Q: What surface of the target, a YugN-like family protein from Cohnella, does this 70-residue minibinder cover?

Target: MLLDNTGLNGMRSDLGHLDESGDKLGFVRWQWEYRRATYDLKLHDRTNGQDYFLRITTRAIEGKLENPDAILEVEAVYIGRATFPHGLDYESPIPQPILNAATQRTQDLKKLLS

Starting binder: GFRELLESEGKEEEFIEFAEGMADHFFDWLEDEGLEFTEENIEAYFSFYPDPDSKQAKKFKSALRKFLNQ

The predicted pose of the binder on its target:
């Protein structure tokens, strides 16, 4: 599920500040290319026993991701159901409590980056 | 260890630094999920990749497989 009204898309931050801000909120950075990374937050639904990931995709527009002074830009925000061992399912419905938690965390991150 | 494997294969320092960070993330994920280091779990890890067919992803995955088989 794409979350396209969070206000995060296009925001820019240096890597050091984004890492610190994300870490405060429980996000873990996953770098899969030299210039691209995701900030992932695991959200557990106690009612259905499923795990969901709030995923914020980013791209380095200046510098390299091993340098805390690199400048990252948020590209998109997704939420998907964890399907071990098959990755994220972006098509399954998202429980309202999970969507509410994801919305709150994206707004908290937006405040920290502002 | 993993760095020594990459050095023995003549990998450039930029790739070695990237791959060490990826390996740290991978092994932390195994530990957090209670998973063993296996081919099946390498595949599971890469199923979360936004672009698993990228050049860097393929090189890292190949290196992990070699490390598993040592």
């Amino acid at each position: 599920m794409l979350l396209d009204n969070t206000g995060l898309n296009g925001m820019r931050s240096d890597l050091g500040h984004l890492d610190e801000s994300g870490d405060k909120l429980g996000f873990v950075r996953w770098q899969w290319e030299y210039r691209r990374a995701t900030y992932d937050l695991k959200l557990h639904d106690r009612t259905n026993g499923q795990d969901y990931f709030l995923r914020i995709t980013t791209r380095a527009i200046e510098g390299k991701l091993e340098n805390p002074d690199a400048i990252l830009e948020v590209e998109a925000v997704y939420i998907g159901r964890a399907t071990f061992p098959h990755g994220l399912d972006y098509e399954s419905p998202i429980p309202q409590p999970i969507l509410n938690a994801a919305t709150q965390r994206t707004q908290d991150l937006k405040k920290l980056l502002s | 260890g993993f760095r020594e494997l990459l050095e023995s294969e003549g990998k450039e320092e930029e790739f070695i630094e990237f791959a060490e960070g990826m390996a740290d993330h991978f092994f932390d994920w195994l530990e957090d999920e209670g998973l063993e280091f296996t081919e099946e779990n390498i595949e599971a890890y890469f199923s979360f990749y936004p672009d698993p067919d990228s050049k860097q992803a393929k090189k890292f995955k190949s290196a992990l497989r070699k490390f598993l088989n040592q």

A: It covers strands and loops bearing the target's aromatic Trp30, Trp32 and Tyr34, along with the stretch from Phe84 to Leu88. The structures and binding effects described here, however believable, are computed rather than measured.

Q: In the first step, how do the binder substitutions glutamate 14 to valine and alanine 57 to aspartate affect binding?

A: Negatively, the predictions say, so the starting design remains the parent, the one each step builds on. Binder Glu14 lies against target Tyr34 and forms a salt bridge with Lys64, while Ala57 grazes target Trp32. The variant cannot be placed reliably, and either substitution could be responsible.

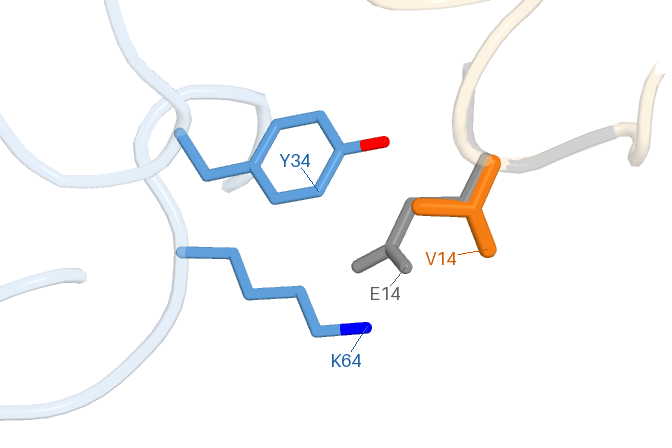
Glutamate 14 to valine is overlaid on the parent's pose, with the old side chain gray, the new one orange, and target Tyr34 and Lys64 blue. The close-ups each come from a single predicted structure, whose polar contacts are dashed; some don't hold up in repeat predictions, and the text doesn't count them.

Q: Would it bind better or worse after phenylalanine 18 to leucine and glycine 21 to arginine?

A: Better, as modelled, and this becomes the parent. In the binder's second helix, Leu18 keeps target Glu33 and Tyr34 but gives up Gln31 and Trp32, and Arg21 sits near the target's likewise positive Arg29. These contacts don't explain the gain.

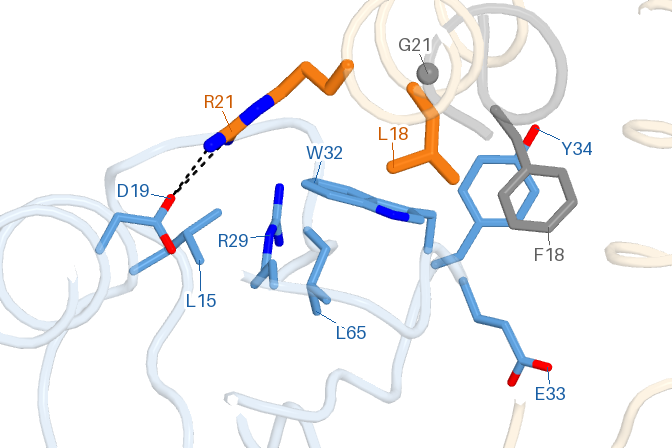
Phenylalanine 18 to leucine and glycine 21 to arginine appear with target Arg29, Trp32, Glu33 and Tyr34.

Q: Would histidine 25 to tyrosine with tyrosine 49 to tryptophan make a stronger or weaker candidate?

A: Far weaker, by prediction. Both original residues rest on target Trp30, and the binder's loop residue Tyr49 also touches target Trp32 and hydrogen-bonds to its backbone. Larger rings may not fit there.

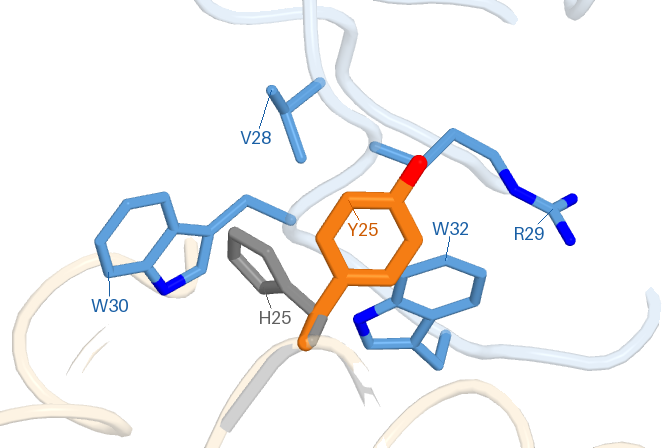
Histidine 25 to tyrosine is overlaid on the parent's pose near target Trp30 and Trp32.

Q: Would serine 54 to glutamate plus glutamine 56 to isoleucine be a gain or a loss?

A: Neither is expected, so the parent stays. Binder position 54 has no lasting contact either way. Ile56, in the fourth helix, settles against target Tyr34, but binder Tyr49 loses its Trp30 contact and backbone hydrogen bond, perhaps offsetting the gains.

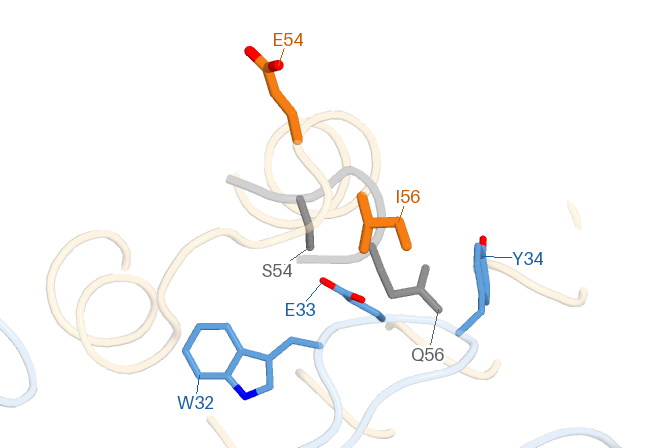
Serine 54 to glutamate and glutamine 56 to isoleucine appear with target Trp32, Glu33 and Tyr34.

Q: What's the effect of alanine 44 to valine?

A: Strongly negative, as computed. Ala44, in the binder's third helix, touches target Pro85. Valine leaves no dependable binding arrangement, suggesting that this parent accommodates the extra bulk poorly.

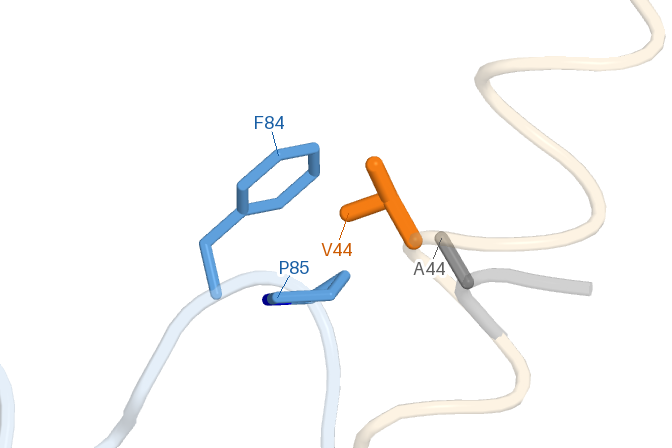
Alanine 44 to valine appears beside target Phe84 and Pro85.

Q: Is binding better or worse after arginine 21 to tryptophan and phenylalanine 48 to tyrosine?

A: Much worse, the predictions suggest. Binder Phe48 nestles among target Trp30, Ala82, Phe84, Gly87 and Leu88. A hydroxyl may suit that nonpolar site badly, though the bulky Trp21 could also be responsible.

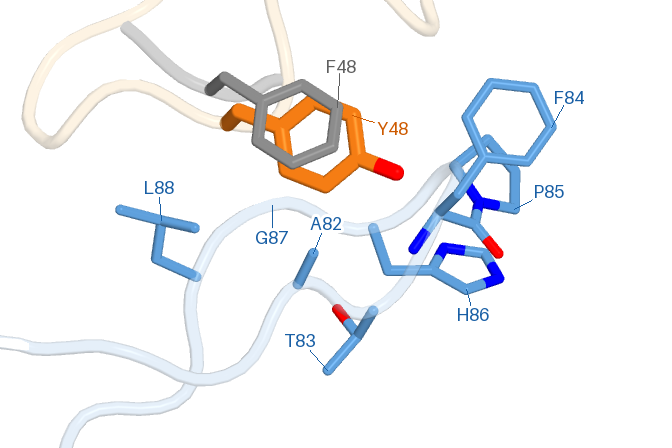
Phenylalanine 48 to tyrosine is overlaid on the parent's pose beside target Ala82 through Leu88.

Q: Is the candidate stronger or weaker with leucine 18 to glutamate and phenylalanine 48 to glutamine?

A: Much weaker, as modelled. Two hydrophobic contact residues turn polar, and Glu18 would bring a negative charge toward target Glu33. Their separate costs are unknown.

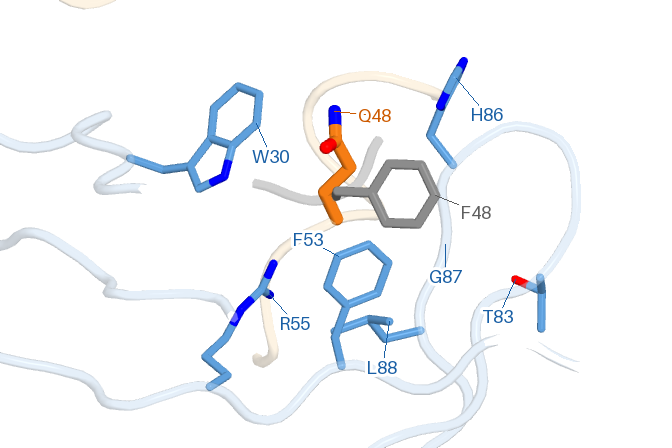
Phenylalanine 48 to glutamine appears with target Trp30, Arg55 and Leu88.

Q: Are glutamate 14 to tyrosine and arginine 21 to tyrosine a gain or a loss?

A: A large predicted loss. The salt bridge to target Lys64 is no longer possible, but with no trustworthy placement, what the new rings do is unclear.

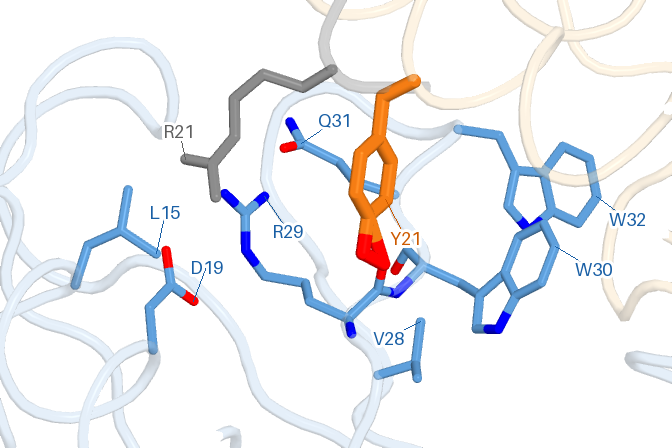
Arginine 21 to tyrosine appears near target Val28 through Trp32.

Q: What effect do glutamate 14 to arginine and serine 47 to alanine have?

A: Positive, by prediction, and both carry forward. Binder Arg14 keeps target Tyr34 and forms a salt bridge with Glu66, despite lying against the positive Lys64. Binder Ala47 still touches target His86 but loses serine's hydrogen bonds to the backbone of Pro85 and Gly87. Neither substitution can be credited alone.

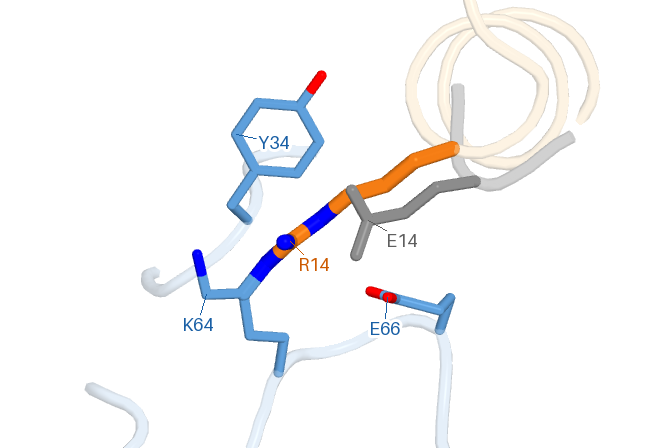
Glutamate 14 to arginine appears with target Tyr34, Lys64 and Glu66.

Q: Would it bind better or worse with arginine 14 to histidine and arginine 21 to serine?

A: Far worse, as computed. Histidine probably cannot replace the salt bridge to target Glu66, and serine may be too short to reach target Trp32, which Arg21 touches in this parent.

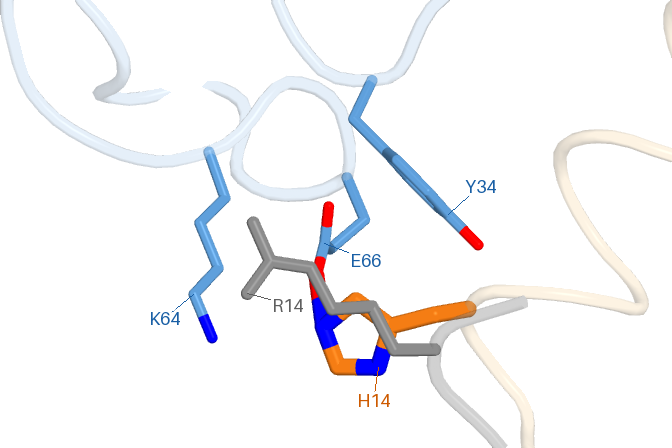
Arginine 14 to histidine appears with target Tyr34, Lys64 and Glu66.

Q: Does aspartate 51 to alanine make a stronger or weaker candidate?

A: Far stronger, the predictions say, and it becomes the parent. Asp51, in a binder loop, makes no stable contact, whereas alanine rests on target Trp32. A methyl group plausibly suits that ring better than a charge does, especially with the target's acidic Glu33 nearby.

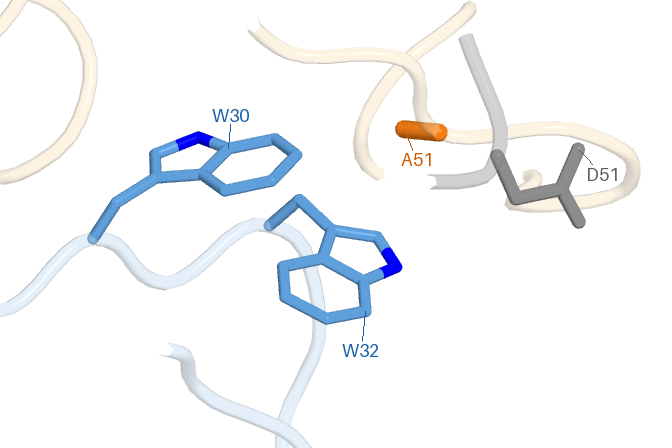
Aspartate 51 to alanine appears beside target Trp30 and Trp32.

Q: Would phenylalanine 15 to alanine with phenylalanine 48 to leucine be a gain or a loss?

A: A modelled loss. Binder position 15 only brushes target Tyr34 either way. Leu48 keeps the backbone hydrogen bond to target Arg55 but loses Phe84 and Pro85, so it may fill the site less well, although removing the Phe15 ring could matter too.

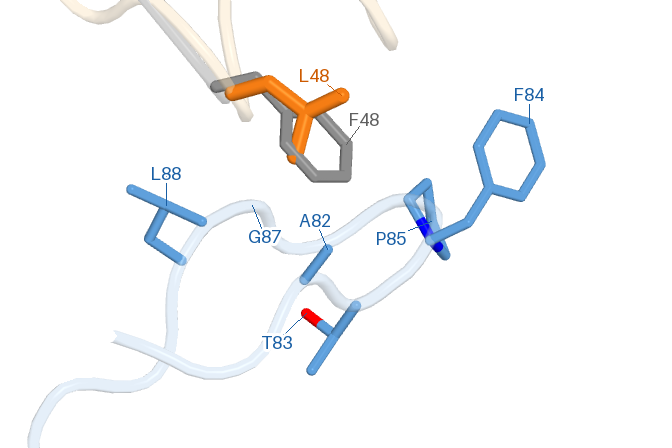
Phenylalanine 48 to leucine appears with target Ala82, Phe84, Pro85 and Leu88.

Q: How does alanine 44 to glutamate affect binding?

A: Very negatively, by prediction. Binder Ala44 now touches target Phe84 and Pro85, a nonpolar patch that probably disfavors a long, charged side chain.

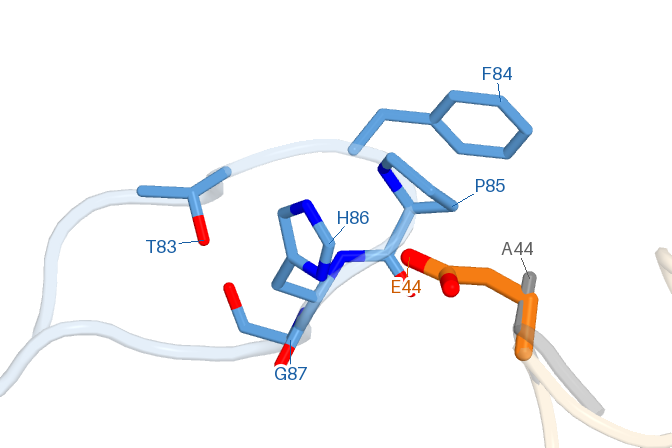
Alanine 44 to glutamate is overlaid on the parent's pose near target Phe84 and Pro85.

Q: Is binding better or worse after leucine 18 to methionine and alanine 51 to aspartate?

A: Much worse, as modelled. Both positions lose target Trp32, and Asp51 sits near the like-charged target Glu33. Since removing this aspartate alone gives a large predicted gain, its return is the likely cause.

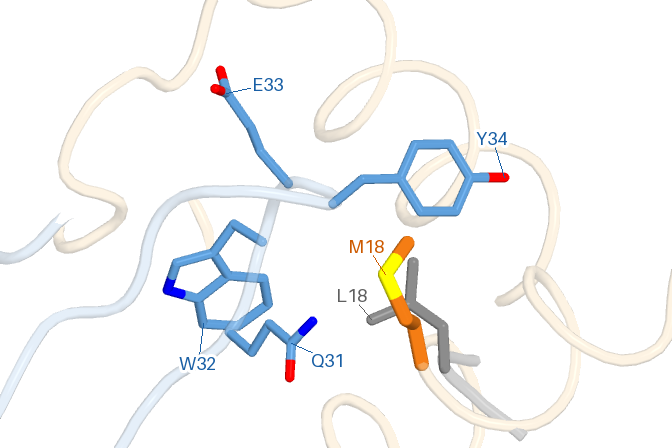
Leucine 18 to methionine appears with target Gln31 through Tyr34.

Q: Would tryptophan 29 to phenylalanine with alanine 44 to valine be stronger or weaker?

A: Stronger, by prediction, and both are kept. Binder Phe29 gives up tryptophan's contact with target Phe84, while Val44 lies against Phe84 and Pro85. Valine alone fares badly in an earlier parent, so the smaller ring may make room for it, but positions 14, 47 and 51 also differ between those parents.

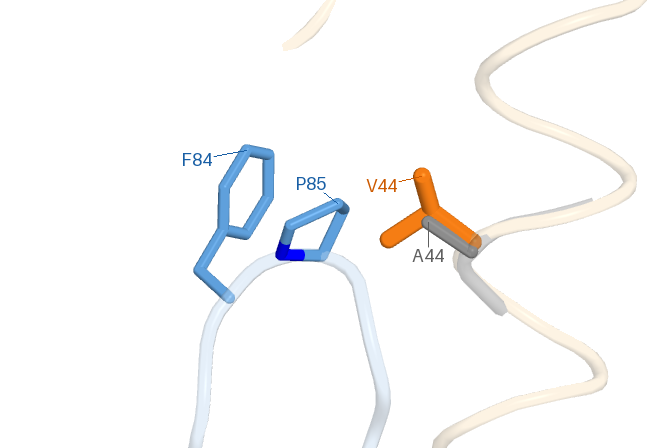
Alanine 44 to valine appears with target Phe84 and Pro85.

Q: Is histidine 25 to methionine a gain or a loss?

A: A large computed loss. Binder His25 leans on target Trp30, and a flexible chain apparently cannot stand in for its compact ring.

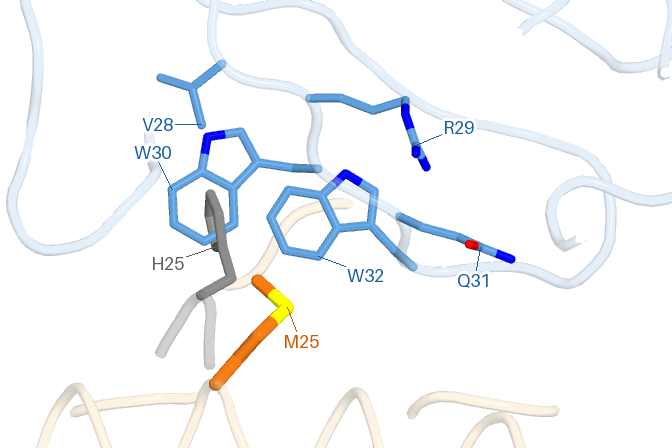
Histidine 25 to methionine appears near target Val28 through Trp32.

Q: What's the effect of arginine 14 to methionine and arginine 21 to leucine?

A: Sharply negative, as predicted, with no convincing placement. Methionine cannot form the salt bridge to target Glu66, though losing binder Arg21 may contribute as well.

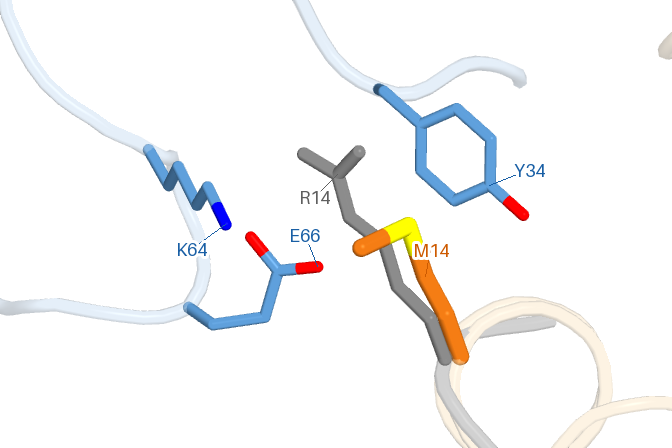
Arginine 14 to methionine is overlaid on the parent's pose beside target Tyr34, Lys64 and Glu66.

Q: Which design comes out best overall?

A: The parent carrying Arg14, Leu18, Arg21, Phe29, Val44, Ala47 and Ala51. It is predicted to bind far better than the start, with a confidently modelled interface.

Its sequence: GFRELLESEGKEERFIELAERMADHFFDFLEDEGLEFTEENIEVYFAFYPAPDSKQAKKFKSALRKFLNQ

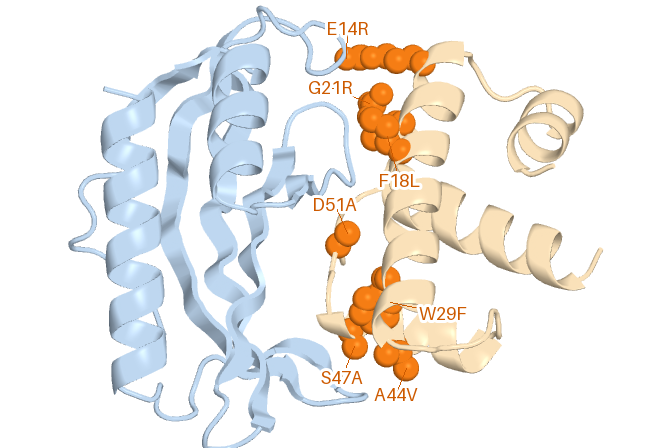
The final complex shows the target in pale blue and the binder in pale orange, with side chains that differ from the start as orange spheres.

Q: What does this target want from a binder?

A: The predictions favor nonpolar side chains of closely matched size: alanine at binder position 51 against target Trp32, phenylalanine at 48 against Ala82, Phe84 and Leu88, and leucine at 18 against Tyr34. Position 44 suits alanine or, in the final setting with Phe29, valine. They also favor histidine at 25 on target Trp30 and arginine at 14 reaching target Glu66. Binder Arg21 seems worth keeping, though it never changes alone and its contacts don't show why.

They argue most directly against acidic residues at binder positions 44 and 51 and methionine at 25. Replacing Phe48 also looks costly, although that evidence comes only from paired substitutions.